Q: The target is a thioredoxin family protein from Bacillaceae, with this sequence: MEIINDEKELSSMIKCDSRFIYFFTPMCGTCKLAHHFLTIVERLEMIPTIYTVDLNYVKSFADKWQIKSVPCLVYVHNGEVINKLYRFESVTNVYQFIENER

The starting minibinder is: QSKRRRIIIMILRILEENSKDPESFLDSFAESKGLSEFVQIALDLAEAYRRGDEEAAEEAKRRLREFLSPKDQELVDRIVEAAKEVARQ

In silico complex, binder last:
Amino acid sequence: MEIINDEKELSSMIKCDSRFIYFFTPMCGTCKLAHHFLTIVERLEMIPTIYTVDLNYVKSFADKWQIKSVPCLVYVHNGEVINKLYRFESVTNVYQFIENER
Amino acid sequence: QSKRRRIIIMILRILEENSKDPESFLDSFAESKGLSEFVQIALDLAEAYRRGDEEAAEEAKRRLREFLSPKDQELVDRIVEAAKEVARQ
């Protein structure tokens, strides 16, 4: 997983291709577990790079993409939000979301 | 492929159901044993059952027992059943 905490860099990176963007905040009690689920999924098979973003550094995206809470995994294609995952219930449901979108 | 995806889902559920702290168990397992190798063993087992290759099935089971720690050996039977289920599809 790669870290992006710069709004200009994030805006530039999402303009082309398909991306998985994981939003969190340091004060989020469930975000540590969600992050662990993502690291496990990455080890199961080759998946697209997941970009990890502290939402506090990119607050404009909270409004723009209607990010209602964290943790949130967003699939974006050519700058458009395609789908979002808020419920990180298990490694299985996270794996299914990534495989269904990619 | 759809068989690989199905075996992964079944394996993940088995691991999650058989641990008191499944998230910590899966994370530790992924770190130390190469989770992708584990998935490949299960897939080899499913393929052996699909084609009726008894010798390949026994070899894959042996690899599975060697891969799993002594305390996780009870999972072998569950993984074998999952592989047979995938093989029927």

A: All structures and binding changes here are computed by a model that predicts and judges each variant's interface, and none is measured.

Q: What happens when the binder takes Arg13Tyr, Leu35Gly and Val39Phe?

A: A large predicted loss, with no reliable placement on the target. Leu35, in helix 3, rested against the target's Leu44, while Arg13 and Val39 only grazed the surface. Glycine removes that hydrophobic side chain and may loosen the helix, though the three effects cannot be separated.

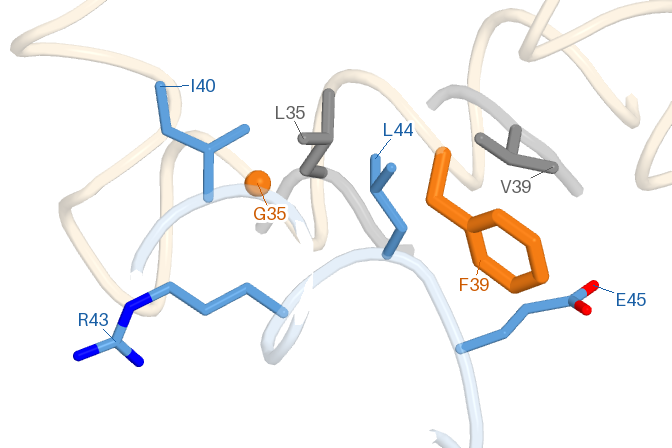
Val39Phe and Leu35Gly near the target's Arg43 and Leu44, with old side chains gray, new ones orange and target residues blue. These views use one predicted model apiece and draw its polar contacts as dashes; some don't hold up in repeat predictions, and the text doesn't count them.

Q: What about Ala30Leu and Glu31Asn, in helix 2?

A: They bring a predicted gain and are kept. Ala30 offered a backbone hydrogen bond to the target's Arg43, whereas leucine lies against both Ile40 and Arg43. Asn31 hydrogen-bonds to that arginine, which the glutamate hardly reached. Either improvement could be responsible.

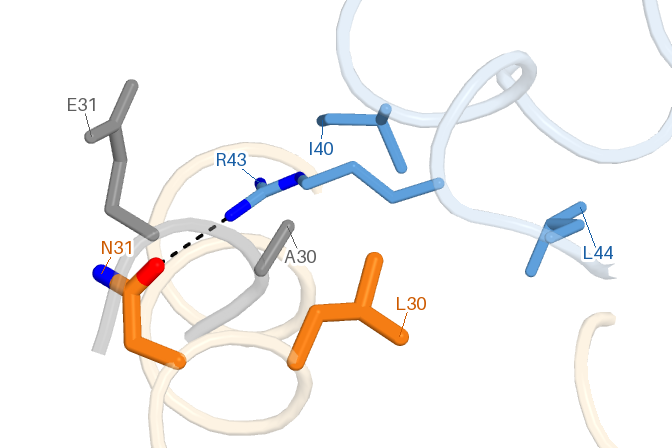
Ala30Leu and Glu31Asn beside the target's Ile40, Arg43 and Leu44.

Q: How do Arg13Leu, Glu16Ala and Leu26Thr fare?

A: The predicted loss is large, and no dependable pose emerges. Glu16, in helix 1, hydrogen-bonded to the target's Val91 backbone and Thr92, which alanine's side chain cannot do. Arg13's contact with Thr92 and Leu26's hydrophobic cover over Ile40 and Val91 are also at stake.

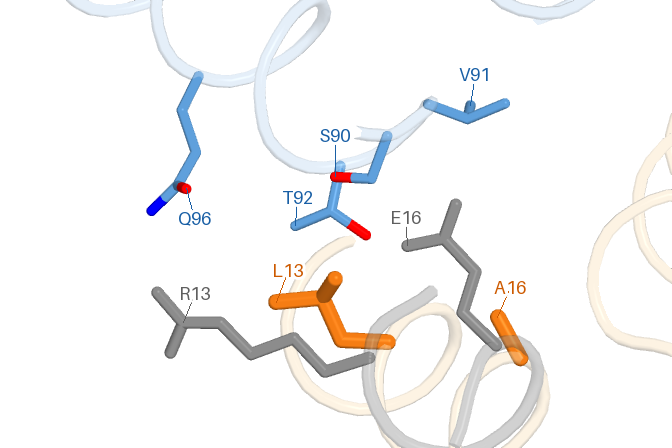
Arg13Leu and Glu16Ala, overlaid on the earlier pose, near the target's Val91, Thr92 and Gln96.

Q: And Arg5Gln, Ile9Leu and Leu12Ile, all in helix 1?

A: This candidate shows a predicted loss. A salt bridge to the target's Glu99 becomes a hydrogen bond, and Leu9 keeps Tyr95 but drops Gln96. Ile12 remains well surrounded, yet the binder shifts and helix 2 loses contacts, perhaps because isoleucine branches closer to the backbone.

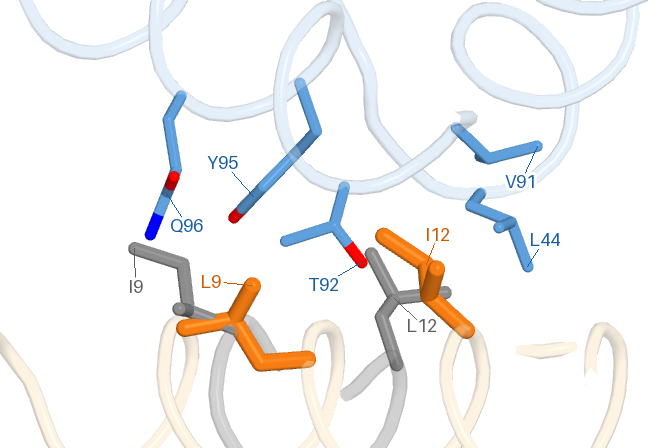
Leu12Ile and Ile9Leu among the target's Leu44, Val91, Thr92, Tyr95 and Gln96.

Q: What comes of Arg5Met with Glu16Asn?

A: A large predicted loss, leaving the binder's placement uncertain. Methionine cannot form the salt bridge with the target's Glu99. Asparagine, shorter than glutamate and neutral, probably struggles to reproduce the hydrogen bonds at Val91 and Thr92.

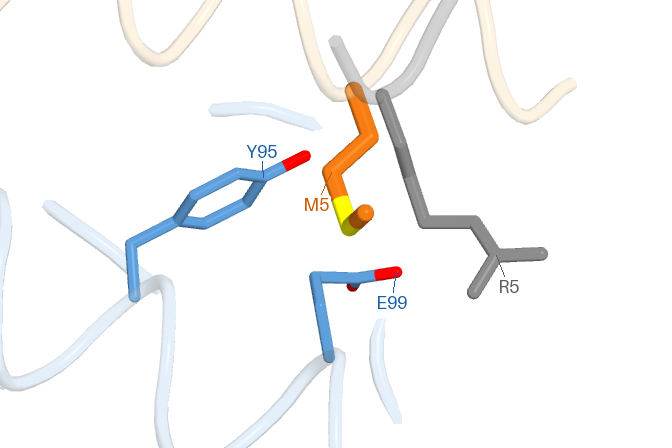
Arg5Met near the target's Tyr95 and Glu99.

Q: Suppose the mutations are Ile9Val, Leu26Tyr and Leu35Val?

A: The result is a predicted loss. Each keeps its partners, and Val35 adds the target's Arg43. Elsewhere, the binder's Arg5 loses its salt bridge and Glu23 leaves the target's Leu33 and Phe37, so the bulkier tyrosine may disturb how helix 2 sits.

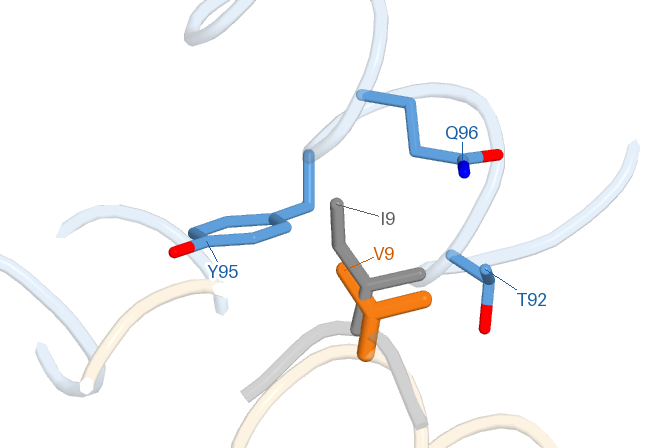
Ile9Val beside the target's Thr92, Tyr95 and Gln96.

Q: How about Glu23Tyr and Phe29Met, in helix 2?

A: A predicted gain makes this the best design so far. Glu23 lay against the target's Leu33, His36 and Phe37, a largely nonpolar place for a charge. Tyrosine covers Phe37, Ile40 and Val91, taking over the last from the binder's Leu26. That likely helps, though Met29, without a lasting target contact, could act indirectly.

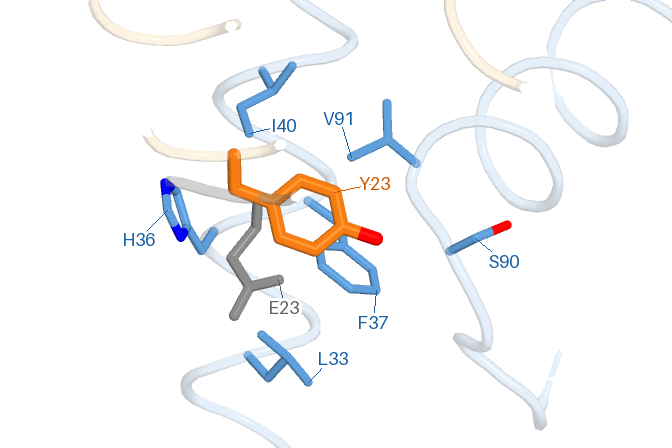
Glu23Tyr among the target's Leu33, His36, Phe37, Ile40 and Val91.

Q: What do Ile9Val and Leu12Phe do?

A: They give a predicted loss. Val9 still meets the target's Tyr95 and Gln96, and Phe12 adds Ile40 to leucine's partners. The contacts do not explain the result, though the ring may crowd the site.

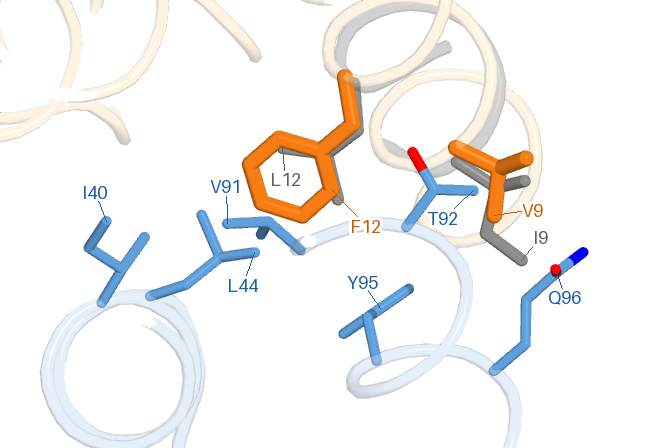
Leu12Phe and Ile9Val near the target's Ile40, Leu44, Val91 and Tyr95.

Q: And Gln1Met with Asp27Glu?

A: Here there is a predicted gain, and both carry forward. In helix 2, the longer Glu27 keeps the hydrogen bond to the target's His36 and exchanges a salt bridge with Arg43 for contact with Ile40. Met1, at the binder's tip, just brushes Glu99 and Asn100. Added nonpolar contact may outweigh the lost charge pair.

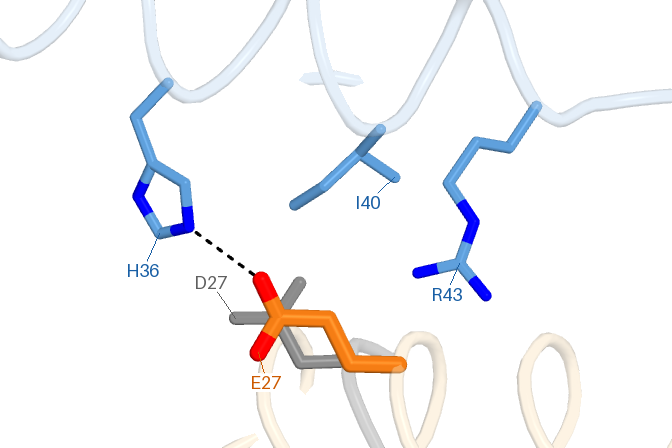
Asp27Glu beside the target's His36, Ile40 and Arg43.

Q: What follows from Arg4Trp and Glu16Arg?

A: The model predicts a large loss and finds no convincing pose. Tryptophan cannot replace helix 1's salt bridge to the target's Glu45. Arginine is a hydrogen-bond donor, whereas the backbone at Val91 and Thr92 apparently needs an acceptor.

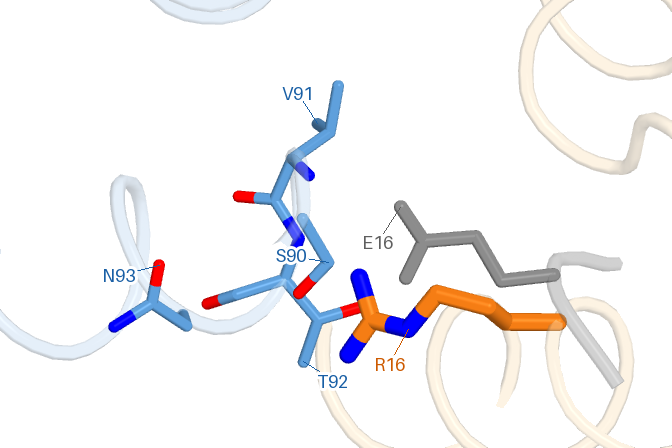
Glu16Arg, overlaid on the earlier pose, near the target's Ser90, Val91 and Thr92.

Q: What about Ile8Arg and Leu12Val?

A: That pair yields a predicted loss. Arg8 forms a salt bridge with the target's Glu45 and a hydrogen bond with Tyr95, but the binder's Arg4 loses its own bridge. The smaller Val12 reaches Leu44 while leaving Thr92 and Tyr95, possibly underfilling the centre.

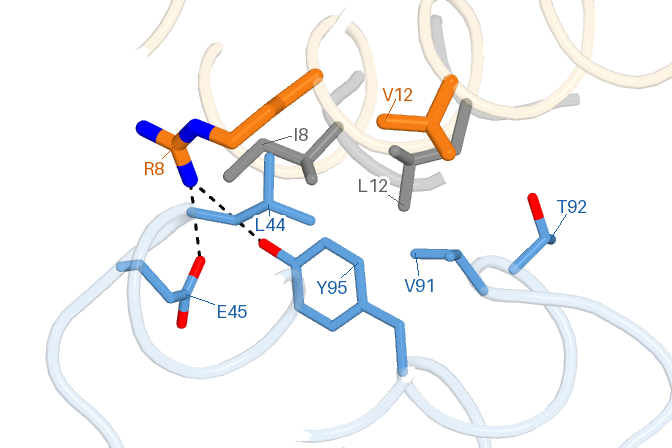
Leu12Val and Ile8Arg near the target's Leu44, Glu45, Val91 and Tyr95.

Q: How do Ile9Val, Leu30Ala and Asn31His turn out?

A: As a large predicted loss. Val9 keeps its partners and Ala30 still touches the target's Arg43, but His31 lacks asparagine's hydrogen bond to it. The binder's Glu27 also releases the target's His36, suggesting a looser hold by helix 2.

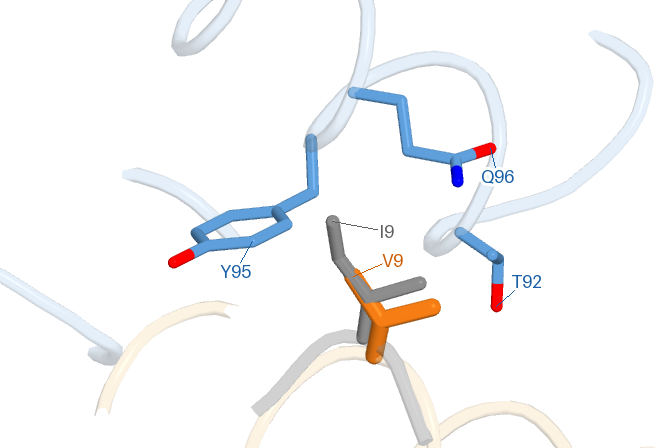
Ile9Val near the target's Thr92, Tyr95 and Gln96.

Q: And Ile9Ala, Leu15Ile and Phe38Leu?

A: They earn a predicted gain and are retained. Ala9 keeps the target's Tyr95 and gives up Gln96, while positions 15 and 38 make no regular target contact. The binder's Leu12 regains Leu44, Arg13 forms a backbone hydrogen bond with Thr92, and Glu16 reaches Ser90. Alanine may let helix 1 settle closer, or the other mutations may adjust the fold.

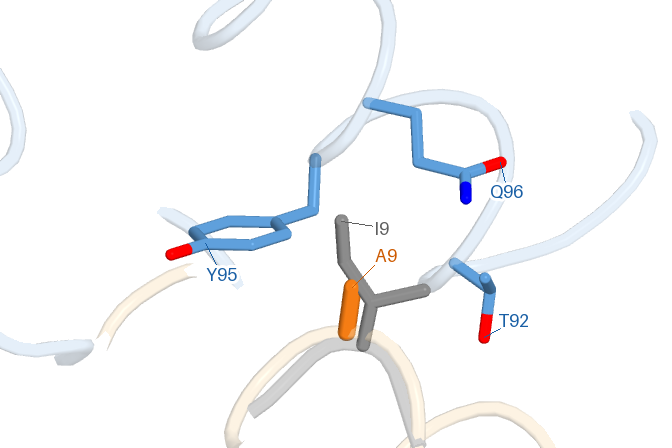
Ile9Ala beside the target's Thr92, Tyr95 and Gln96.

Q: What is the effect of Arg5Ala, Ile14Val and Leu35Phe?

A: A predicted gain, so this becomes the best design so far. Ala5 still touches the target's Glu99, shedding both the salt bridge and a likely repulsion from Arg102. Phe35 rests firmly on Leu44, which leucine was by now only skimming. Val14 stays off the interface, and no single mutation can be credited.

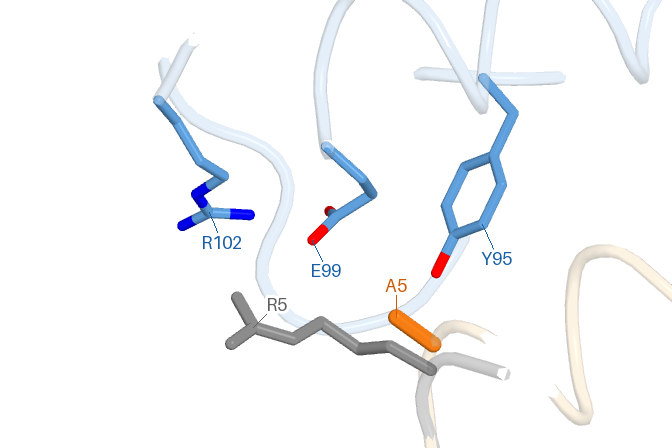
Arg5Ala near the target's Tyr95, Glu99 and Arg102.

Q: What of Ala5Ile, Arg13Trp and Glu16Asp?

A: The predicted loss is large. Ile5 keeps the target's Glu99, but position 13 loses its backbone hydrogen bond to Thr92. Asp16 still bonds to Thr92 yet misses the backbone there and at Val91, suggesting that reach matters as well as charge.

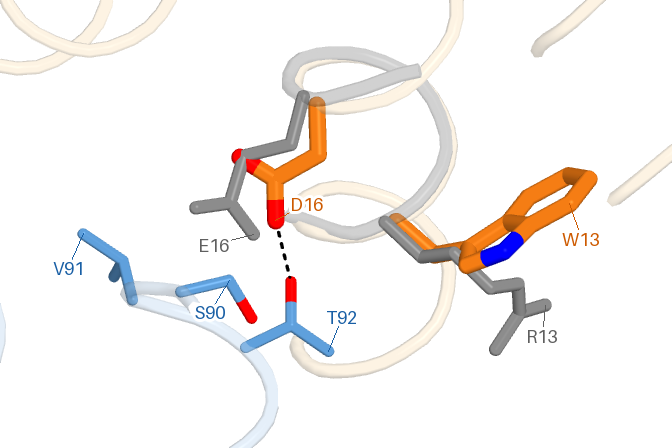
Glu16Asp and Arg13Trp beside the target's Ser90, Val91 and Thr92.

Q: And Arg4Lys with Leu26Arg?

A: These produce a large predicted loss. Lysine preserves the salt bridge to the target's Glu45, but Arg26 abandons Ile40. The binder's Tyr23 slides off Ile40 and Val91, and Glu27 loses His36. A charge on this hydrophobic patch is the likelier cause.

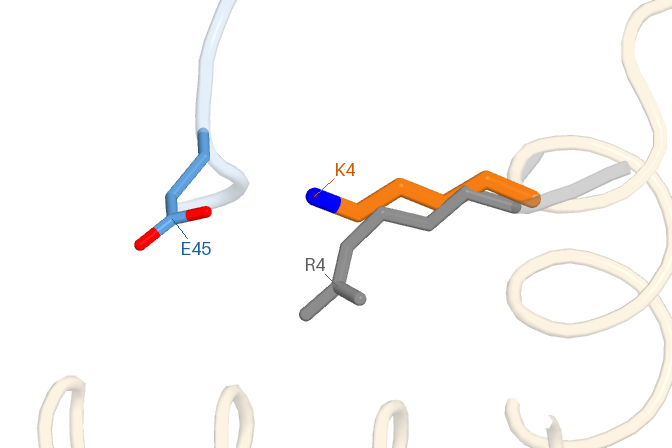
Arg4Lys beside the target's Glu45.

Q: How does Arg4His with Glu16Ala compare?

A: It registers a large predicted loss. His4 holds the target's Glu45 by a hydrogen bond instead of a salt bridge. Ala16 loses hold of Ser90, Val91 and Thr92, and the binder's Arg13 loses its backbone bond too, which probably matters more.

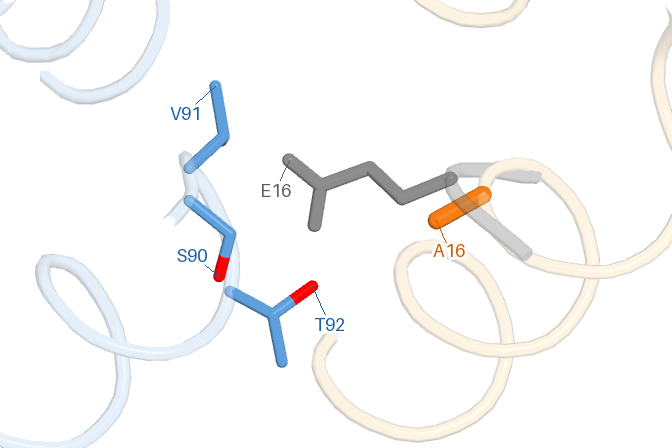
Glu16Ala near the target's Ser90, Val91 and Thr92.

Q: What about Ile8Val and Glu27Gln?

A: Predicted binding is essentially unchanged, and neither is adopted. Val8 still meets the target's Tyr95, and Gln27 keeps Ile40 without the hydrogen bond to His36. New contacts from the binder's Met1, Ala5 and Ala9 may compensate.

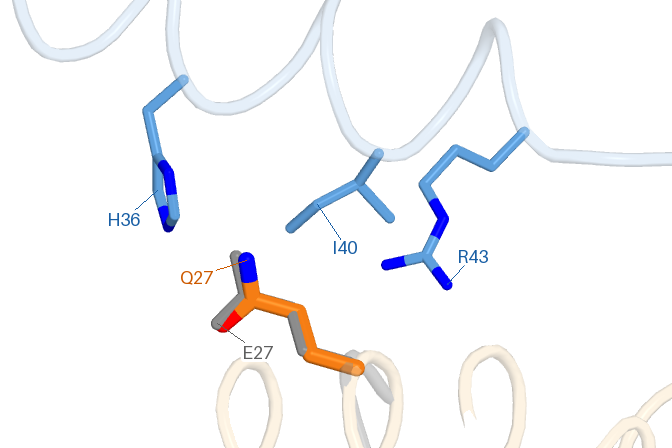
Glu27Gln beside the target's His36, Ile40 and Arg43.

Q: And Met1Lys with Leu12Asp?

A: A large predicted loss, with no trustworthy pose. Met1 touched the target's Glu99 at the edge, while Leu12 sat amid Leu44, Val91, Thr92 and Tyr95. Burying aspartate's charge there is probably costly.

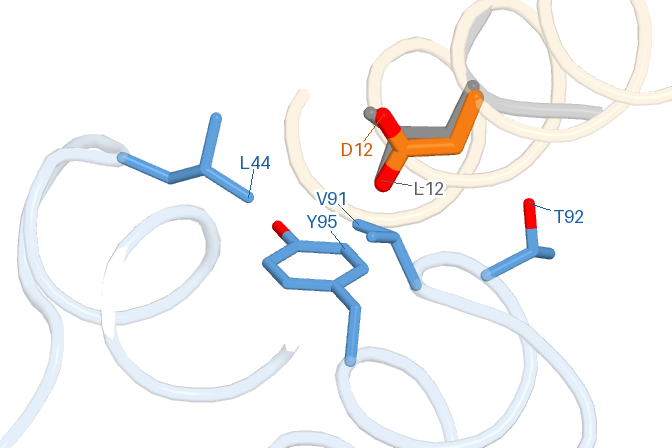
Leu12Asp, overlaid on the earlier pose, among the target's Leu44, Val91, Thr92 and Tyr95.

Q: Which design comes out best overall?

A: The candidate that added Arg5Ala, Ile14Val and Leu35Phe, a large predicted gain over the start with a confidently modelled interface. Its sequence is: MSKRARIIAMILRVIEENSKDPYSFLESMLNSKGFSELVQIALDLAEAYRRGDEEAAEEAKRRLREFLSPKDQELVDRIVEAAKEVARQ

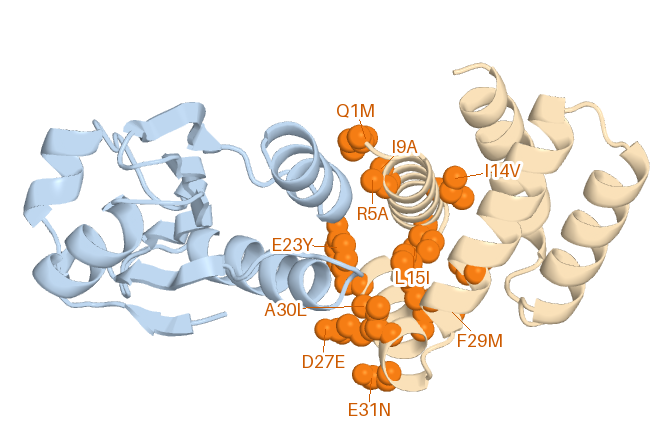
The final complex, with the target pale blue, the binder pale orange and side chains that differ from the start as orange spheres.

Q: What does this target want from a binder?

A: The predictions favor hydrophobic cover with well-placed hydrogen bonds. In binder helix 1, they favor Leu12 among the target's Leu44, Val91, Thr92 and Tyr95, and Glu16 reaching the backbone of Val91 and Thr92. Every candidate replacing either shows a predicted loss, though always alongside other mutations. Alanine suffices at positions 5 and 9, while Arg4 pairs with the target's Glu45 and Arg13 contacts Thr92.

Elsewhere they favor the binder's Tyr23, Leu26 and Glu27 around the target's Ile40, Leu30 and the hydrogen-bonding Asn31 at Arg43, and Phe35 on Leu44. They disfavor charge or reshaping at binder positions 12 and 26, shortening or reversing the charge of Glu16, and trimming positions 30 and 35. Extra contacts or salt bridges alone do not ensure a predicted gain.